# Minibinder design against CinA

## The target and its site

The target was damage-inducible protein CinA from Hyphomicrobiales, possibly a single domain of the full protein.

Target sequence: MEKVPSENDIVARANAVMRRLTHARLSVITAESCSGGLVCAVLSQAEGAGSSLQGGFIAYTKQQKEMSLGVPAALLAEVGSVAPEVARLMAEGALARSPADIALVLTGVVGPAEDEDGNPVGRVVFACGTREEAIGAETKEFGDIGPEDLRRLVVMHSLELLDGKITGLATGRDA

Starting 64-residue binder: SRSITLAEAEGISERVIEAMEKYNLTEIQAYLDDGDLVIIAYGENADGNPVTPIFRFPSPDRRR

Folding the sequences together gives this model.
């Protein structure tokens, strides 16, 4: 069971990540579902956000994912909102619609009930990547631990993924 | 003119989710307006009339 981060943990990580983005002259855009823009909001509070945060999309429903990010309706009907393919396409859609270097995306269920596709509370799929790579996706099962704690875990994991992506780009070498 | 706490940001984000459940929103985007994060949504209420909910997360250092 993952330990729920404190406010200080989240703020410290966001500040560190934003400083690294700014130093590397990289920019990020977010696409969020169940977090309601909280990842973007946390990043916006860090120093340097004005130069390195492009903003974000909030795409909670299938219609919003299609309309805002270009995720195909047929795919959403087939695999549901909480799927690796959907997260990857949300990331690609955000990159296509912005000048950002990095997309940081998540789609998942914070509760109180399963989503319409039967995905359990606490399942969240993340994607973080650039236009120059095949963007990967990661499924996390955080469990039904309550929406506040779950959103904090989602925010912290998002920041960790972004931090790792910055490191990979700074080396200038993909696998 | 002041930063918000994480708890305050969480509360605003919950209102964004509530709006997404209440209205038929088609586009919801966040952008920076002089340091503040602004979320703006476009859609319709239950009667089919246009609505544009707006949510603001104040900047911790509001240099404008």

The site comprised the target's strand from Gly56 to Ile58, the helical stretch from Leu38 to Gln45, and nearby loops and helices. The binder's first strand paired with the target's strand, while its helix lay across the target's Gly36 and Leu38. All structures and mutation effects came from computational evaluation of the interface, with no experiments behind them.

## The binder's helix and fourth strand

Trial 1, I17N/F57M/P60V, made the modelled interaction much weaker, and the starting binder remained the working design. Its Ile17, Phe57 and Pro60 had rested against the target's Gly36 and Arg151, Ala41, and Gln45, respectively. The variant had no reliable placement. Polar asparagine may have suited the helix face poorly, but the three mutations could not be separated.

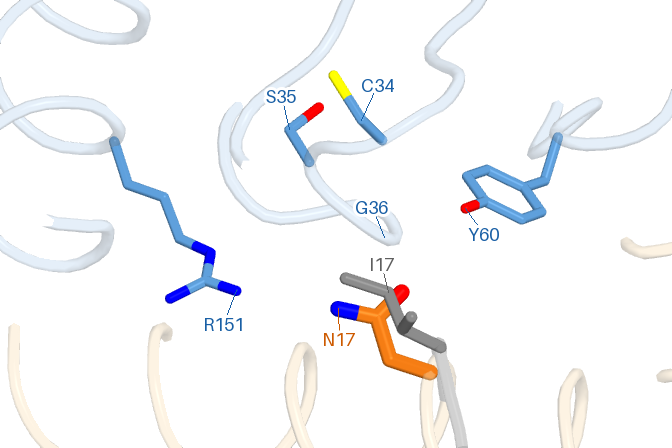
The I17N site with target Cys34, Ser35, Gly36, Tyr60 and Arg151, showing the old side chain in gray, the new in orange and target residues in blue. Only one of the repeated predictions is pictured each time, with dashes for its possible hydrogen bonds; a bond that most other predictions lack is treated as absent in the text.

With F57L in trial 2, the modelled interaction became much stronger, and this variant became the working design. Phe57, on the fourth strand, had touched the target's Ala41, whereas leucine reached both Ala41 and Gln45. The binder's Ile4 gained contacts with target Val11 and Ala46, and its Ala9 with Ala41, although its Ile39 eased away from target Ile58. The smaller side chain probably let the binder settle more closely against the target's helix.

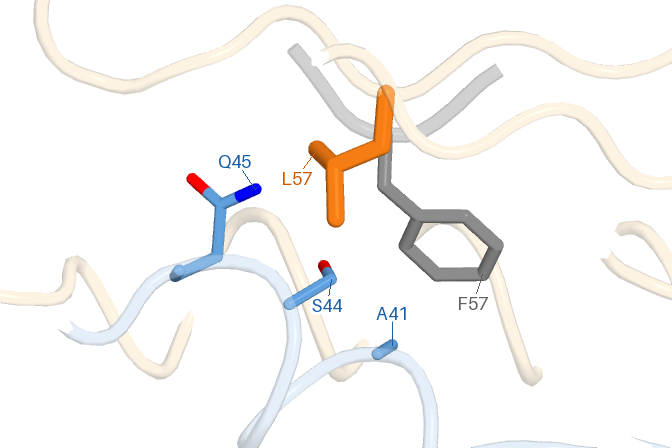
F57L beside target Ala41, Ser44 and Gln45.

## The helix face and surrounding loops

G35D, in trial 3, left the modelled interaction essentially unchanged and was not kept. The loop glycine had grazed the target's Ser44, and aspartate only brushed Gly50, suggesting a position too peripheral for the charge to matter.

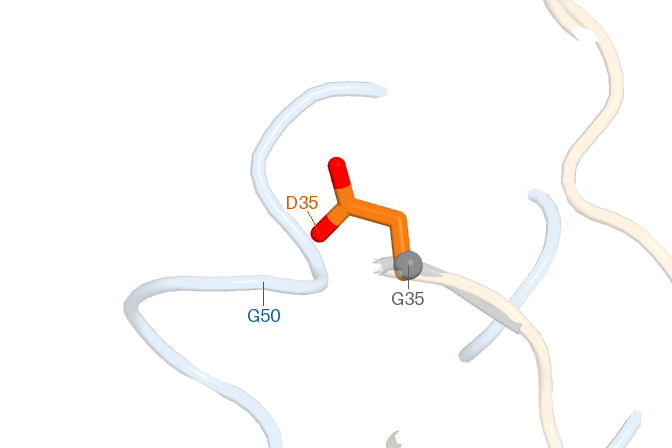
G35D near target Gly50.

Trial 4 introduced A9G, which greatly weakened the modelled interaction and was dropped. The helix residue Ala9 had sat against the target's Ala41 and Val42, while glycine made no consistent contact. The binder shifted, and its Ile4 left target Val11, Gln45 and Ala46. Losing the methyl group probably removed a small hydrophobic anchor, and glycine may also have loosened the helix.

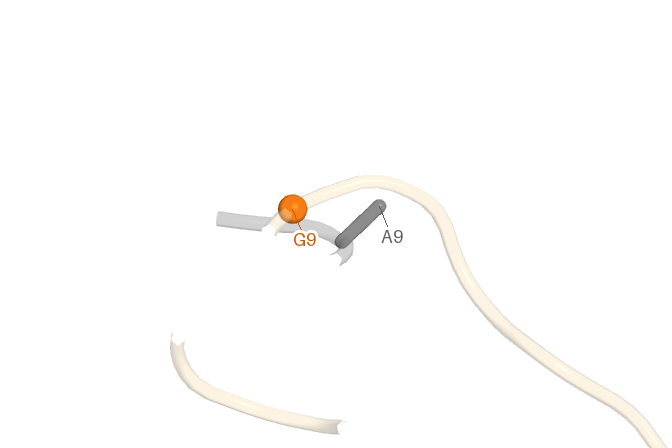
A9G with the earlier binder superimposed on the new pose, and no target residue near enough to draw.

In trial 5, I12F/M20I/I28V made no appreciable difference to the modelled interaction, so the working design stood. Phe12 pressed on the target's Ala41, which Ile12 had hardly reached. Ile20 kept methionine's contact with target Tyr60 but not Ile58. Val28 preserved both the packing and the backbone hydrogen bond with Ile58. Gains and losses may have cancelled among these hydrophobic replacements.

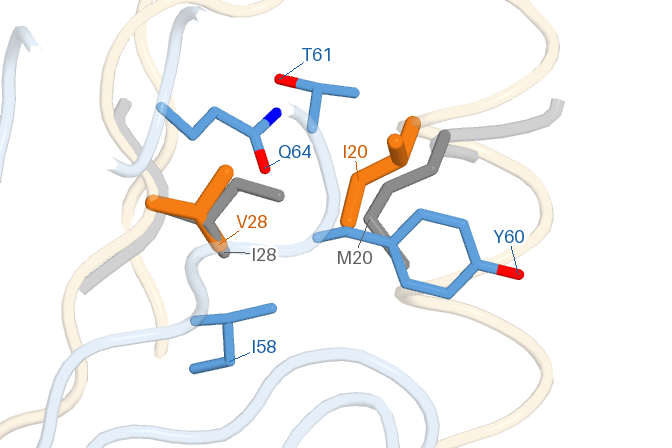
I28V and M20I with target Ile58, Tyr60, Thr61 and Gln64.

The modelled interaction also held level with A9P/I12F/E27S in trial 6, which was not adopted. Pro9 retained alanine's contacts with target Ala41 and Val42 and added Gln45, and Phe12 again met Ala41. Strand position 27 only skimmed the target with either side chain. Proline often disrupts helices, but it appeared to be tolerated here, near the helix's beginning.

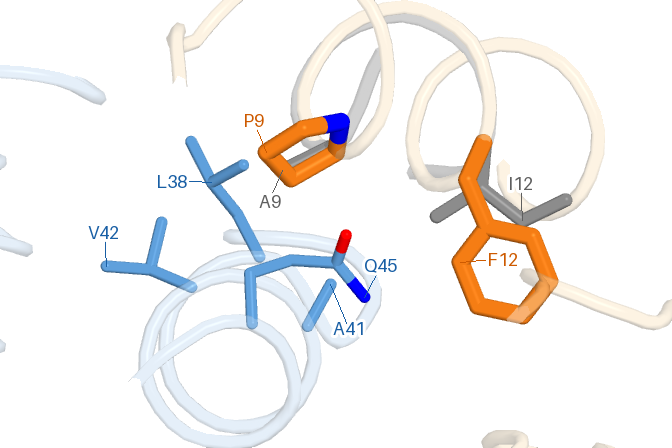
A9P and I12F with target Leu38, Ala41, Val42 and Gln45.

Trial 7, A7K, left the modelled interaction about as strong as before and was set aside. Ala7 had scarcely touched the target's Glu7, and lysine put a positive charge near target Arg152. A flexible side chain at the rim could plausibly escape much of that repulsion.

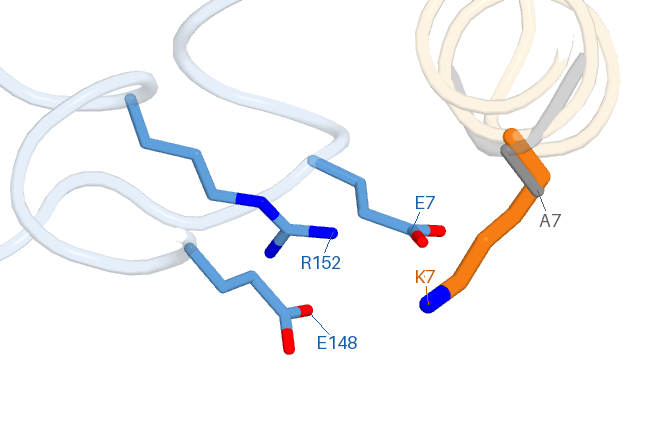
A7K with target Glu7, Glu148 and Arg152.

I4L/I39L/L57F sharply weakened the modelled interaction in trial 8 and was discarded. The binder's Ile4 had lain against target Val11, Asn15, Gln45 and Ala46, its Leu57 against Ala41 and Gln45, and its Ile39 only marginally against Ile58. No dependable pose remained. Restoring Phe57 undid the gain of trial 2, but the starting binder had docked with that residue, so one or both new leucines probably contributed.

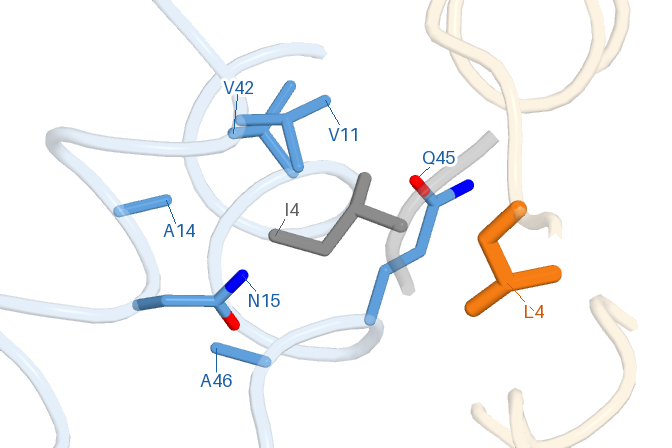
I4L with target Val11, Ala14, Asn15, Val42, Gln45 and Ala46.

Trial 9 combined S13F/L25F/P60R and gave a far weaker modelled interaction, leaving the working design in place. Ser13 had fitted against the target's Leu38, Leu25 had made a backbone hydrogen bond to Gln64, and Pro60 had touched Gln45. The variant could not be placed with confidence. All three replacements were larger, so crowding was plausible, though its source was unresolved.

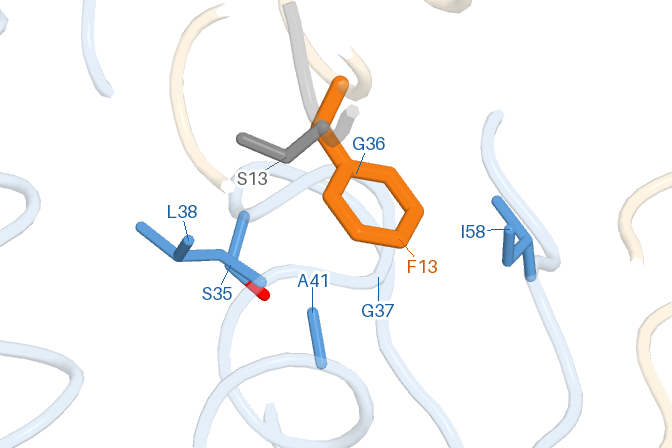
S13F with target Ser35, Gly36, Gly37, Leu38, Ala41 and Ile58.

## The paired strand

After I28E in trial 10, the modelled interaction was weaker, and isoleucine was retained. Glutamate preserved both the backbone hydrogen bond and the contact with target Ile58. The likely cost was chemical: a carboxylate is a poor partner for a hydrophobic side chain, whereas the valine tolerated in trial 5 remained nonpolar.

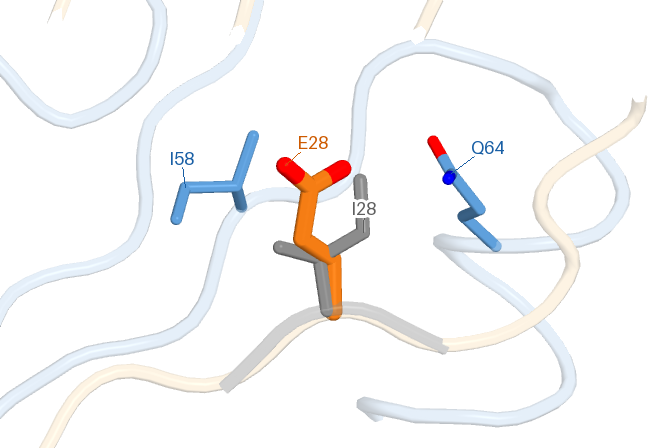
I28E beside target Ile58 and Gln64.

L25I, in trial 11, weakened the modelled interaction and was not carried forward. The backbone hydrogen bond to target Gln64 survived, and the binder's Val16 and Ile39 gained contact with target Ile58. Its Ile4 lost target Val11 and Ala46, but that had also happened without penalty in trial 7. The contacts therefore offered no clear explanation.

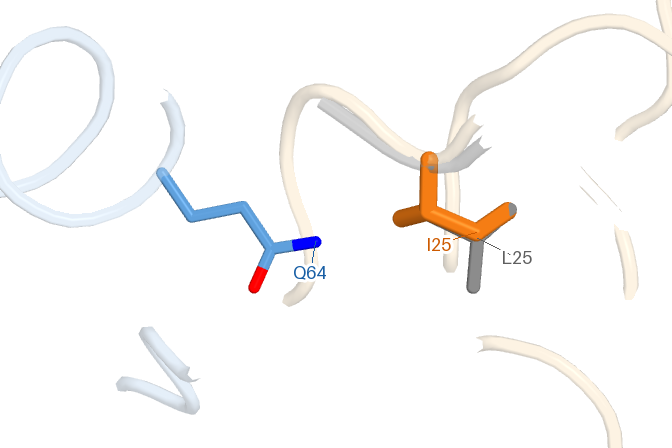
L25I beside target Gln64.

In trial 12, A9P/T26P/R63L made the modelled interaction much weaker and was rejected. Ala9 had touched target Ala41 and Val42, Thr26 had touched Gln63, and Arg63 had hydrogen-bonded to Gln45. The binder moved, and none of the replacements held a stable contact. Since Pro9 had been tolerated earlier, the likelier causes were a proline distorting the paired strand or the loss of arginine's hydrogen bond.

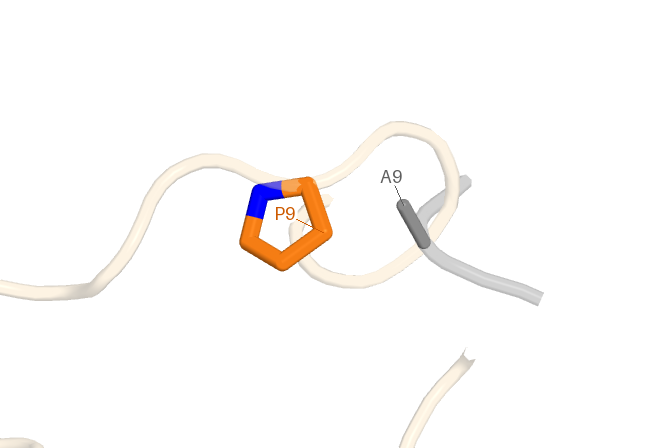
A9P with the earlier binder overlaid on the new pose, and no target residue within drawing range.

## Side chains facing the target's central helix

Trial 13, S13Y, left the modelled interaction far weaker and was not kept. Serine had nestled against the target's Leu38, but with tyrosine no credible pose emerged. Together with the Phe13 variant in trial 9, this suggested that the space beside the target's glycine-rich loop was too tight for an aromatic ring.

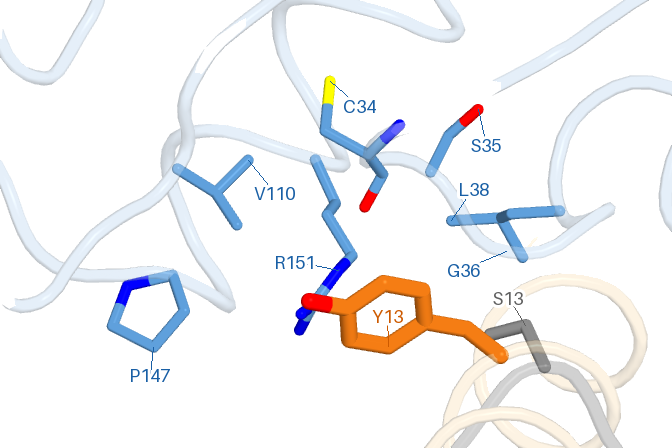
S13Y overlaid on the earlier pose, with target Cys34, Ser35, Gly36, Leu38, Val110, Pro147 and Arg151.

A large drop in the modelled interaction followed Q29R/L32M/I39L in trial 14, and the working design stayed. Arg29 lay against target Phe57 as glutamine had, Met32 kept leucine's contacts with Ala49 and Leu53 while adding Ser44, and position 39 still only grazed Ile58. These contacts did not account for the drop. I39L had also appeared in trial 8, but was never tested alone.

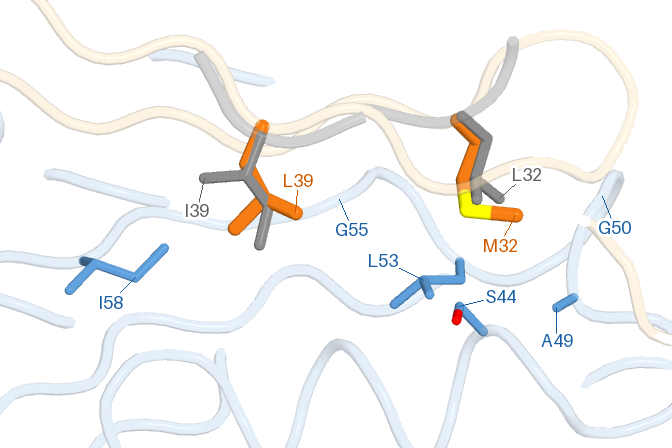
L32M and I39L with target Ser44, Ala49, Gly50, Leu53, Gly55 and Ile58.

A9F/T26N/L37S, in trial 15, greatly weakened the modelled interaction and was dropped. Ala9 had met target Ala41 and Val42, Thr26 had met Gln63, and Leu37 had covered Cys40, Ala41 and Ser44. The variant's position was left uncertain. Phenylalanine may have overfilled a small space, and serine may have left a hydrophobic patch uncovered.

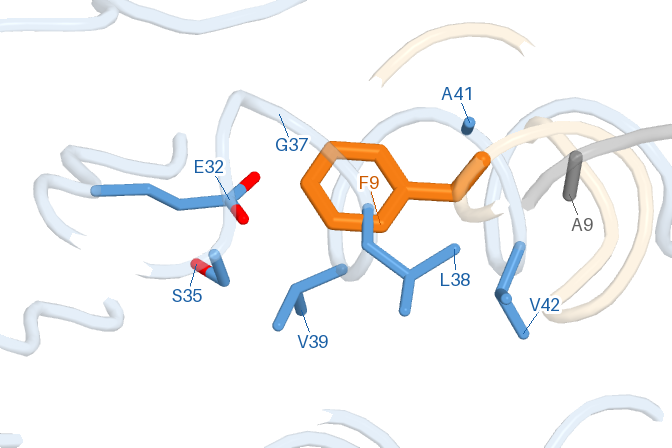
A9F overlaid on the earlier pose, with target Glu32, Ser35, Gly37, Leu38, Val39, Ala41 and Val42.

With L37D in trial 16, the modelled interaction became much weaker, so leucine stayed. This second-strand residue had packed against the target's Cys40, Ala41 and Ser44, and aspartate yielded no reliable pose. As with the serine in trial 15, a short polar side chain apparently could not replace that nonpolar cover.

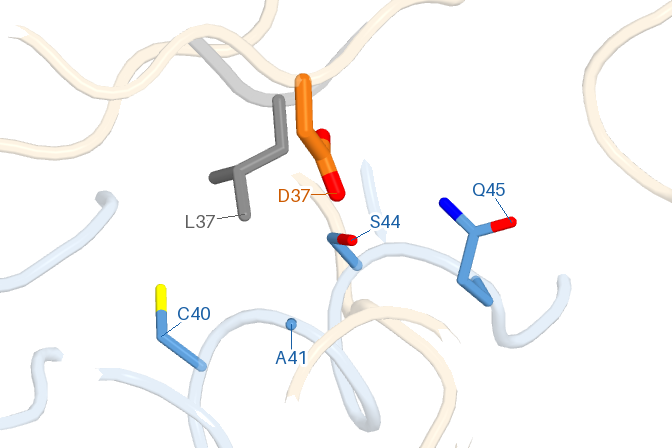
L37D overlaid on the earlier pose, with target Cys40, Ala41, Ser44 and Gln45.

## The binder's N-terminal end

Trial 17, I4E/A9P/E10L, strengthened the modelled interaction and became the working design. Glu4 touched the target's Asn8 in place of isoleucine's contacts with Val11, Asn15, Gln45 and Ala46. Pro9 maintained the packing on target Ala41 and Val42. Leu10 stayed against target Leu38, giving up glutamate's salt bridge to Arg152 but also its unfavorable proximity to Glu148. Elsewhere, the binder's Leu6 lost its backbone hydrogen bond to target Glu7 and its contact with Arg152, and its Leu57 left Ala41. A better hydrophobic match at Leu38 may have outweighed these losses, although no mutation was isolated.

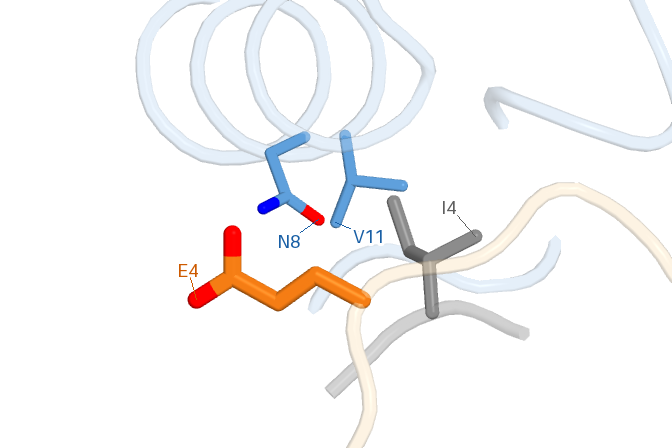
I4E with the earlier binder superimposed on the new pose, beside target Asn8 and Val11.

## What the target wants from a binder

The best design carried I4E/A9P/E10L/F57L, and its modelled interaction was much stronger than that of the starting binder.

Final sequence: SRSETLAEPLGISERVIEAMEKYNLTEIQAYLDDGDLVIIAYGENADGNPVTPIFRLPSPDRRR

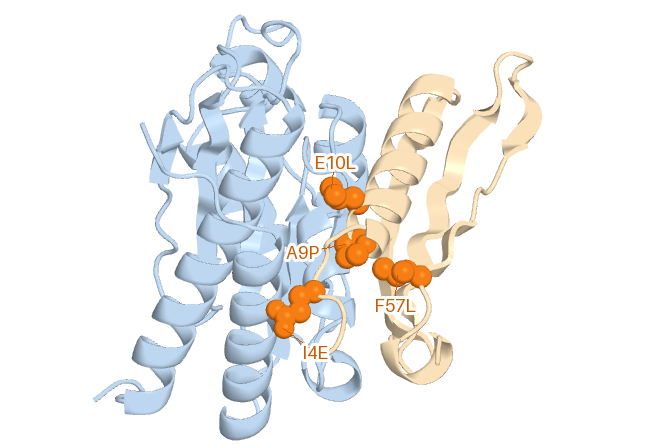
The final complex, with the target in pale blue, the binder in pale orange and side chains differing from the start as orange spheres.

The predictions favored compact, largely nonpolar side chains against the target's helix from Leu38 to Gln45. On the binder, that meant alanine or proline at 9, a small residue such as serine at 13, leucine at 37, and leucine rather than phenylalanine at 57. Leu10 was favored as part of a combination with Glu4 and Pro9.

The binder's Ile28 and Ala30 paired through the backbone with target Ile58 and Gly56, and the predictions preferred a hydrophobic residue at 28 and leucine over isoleucine at 25. Polar support persisted from the binder's Glu14 to target Arg151, and from its Arg63 and Pro58 backbone to target Gln45.

The models argued against glycine at binder position 9, aromatic rings at 13, and acidic side chains at 28 or 37. Proline at 26 and leucine at 39 were suspect only from combined mutations, while peripheral positions 7 and 35 accepted a charge with little predicted effect.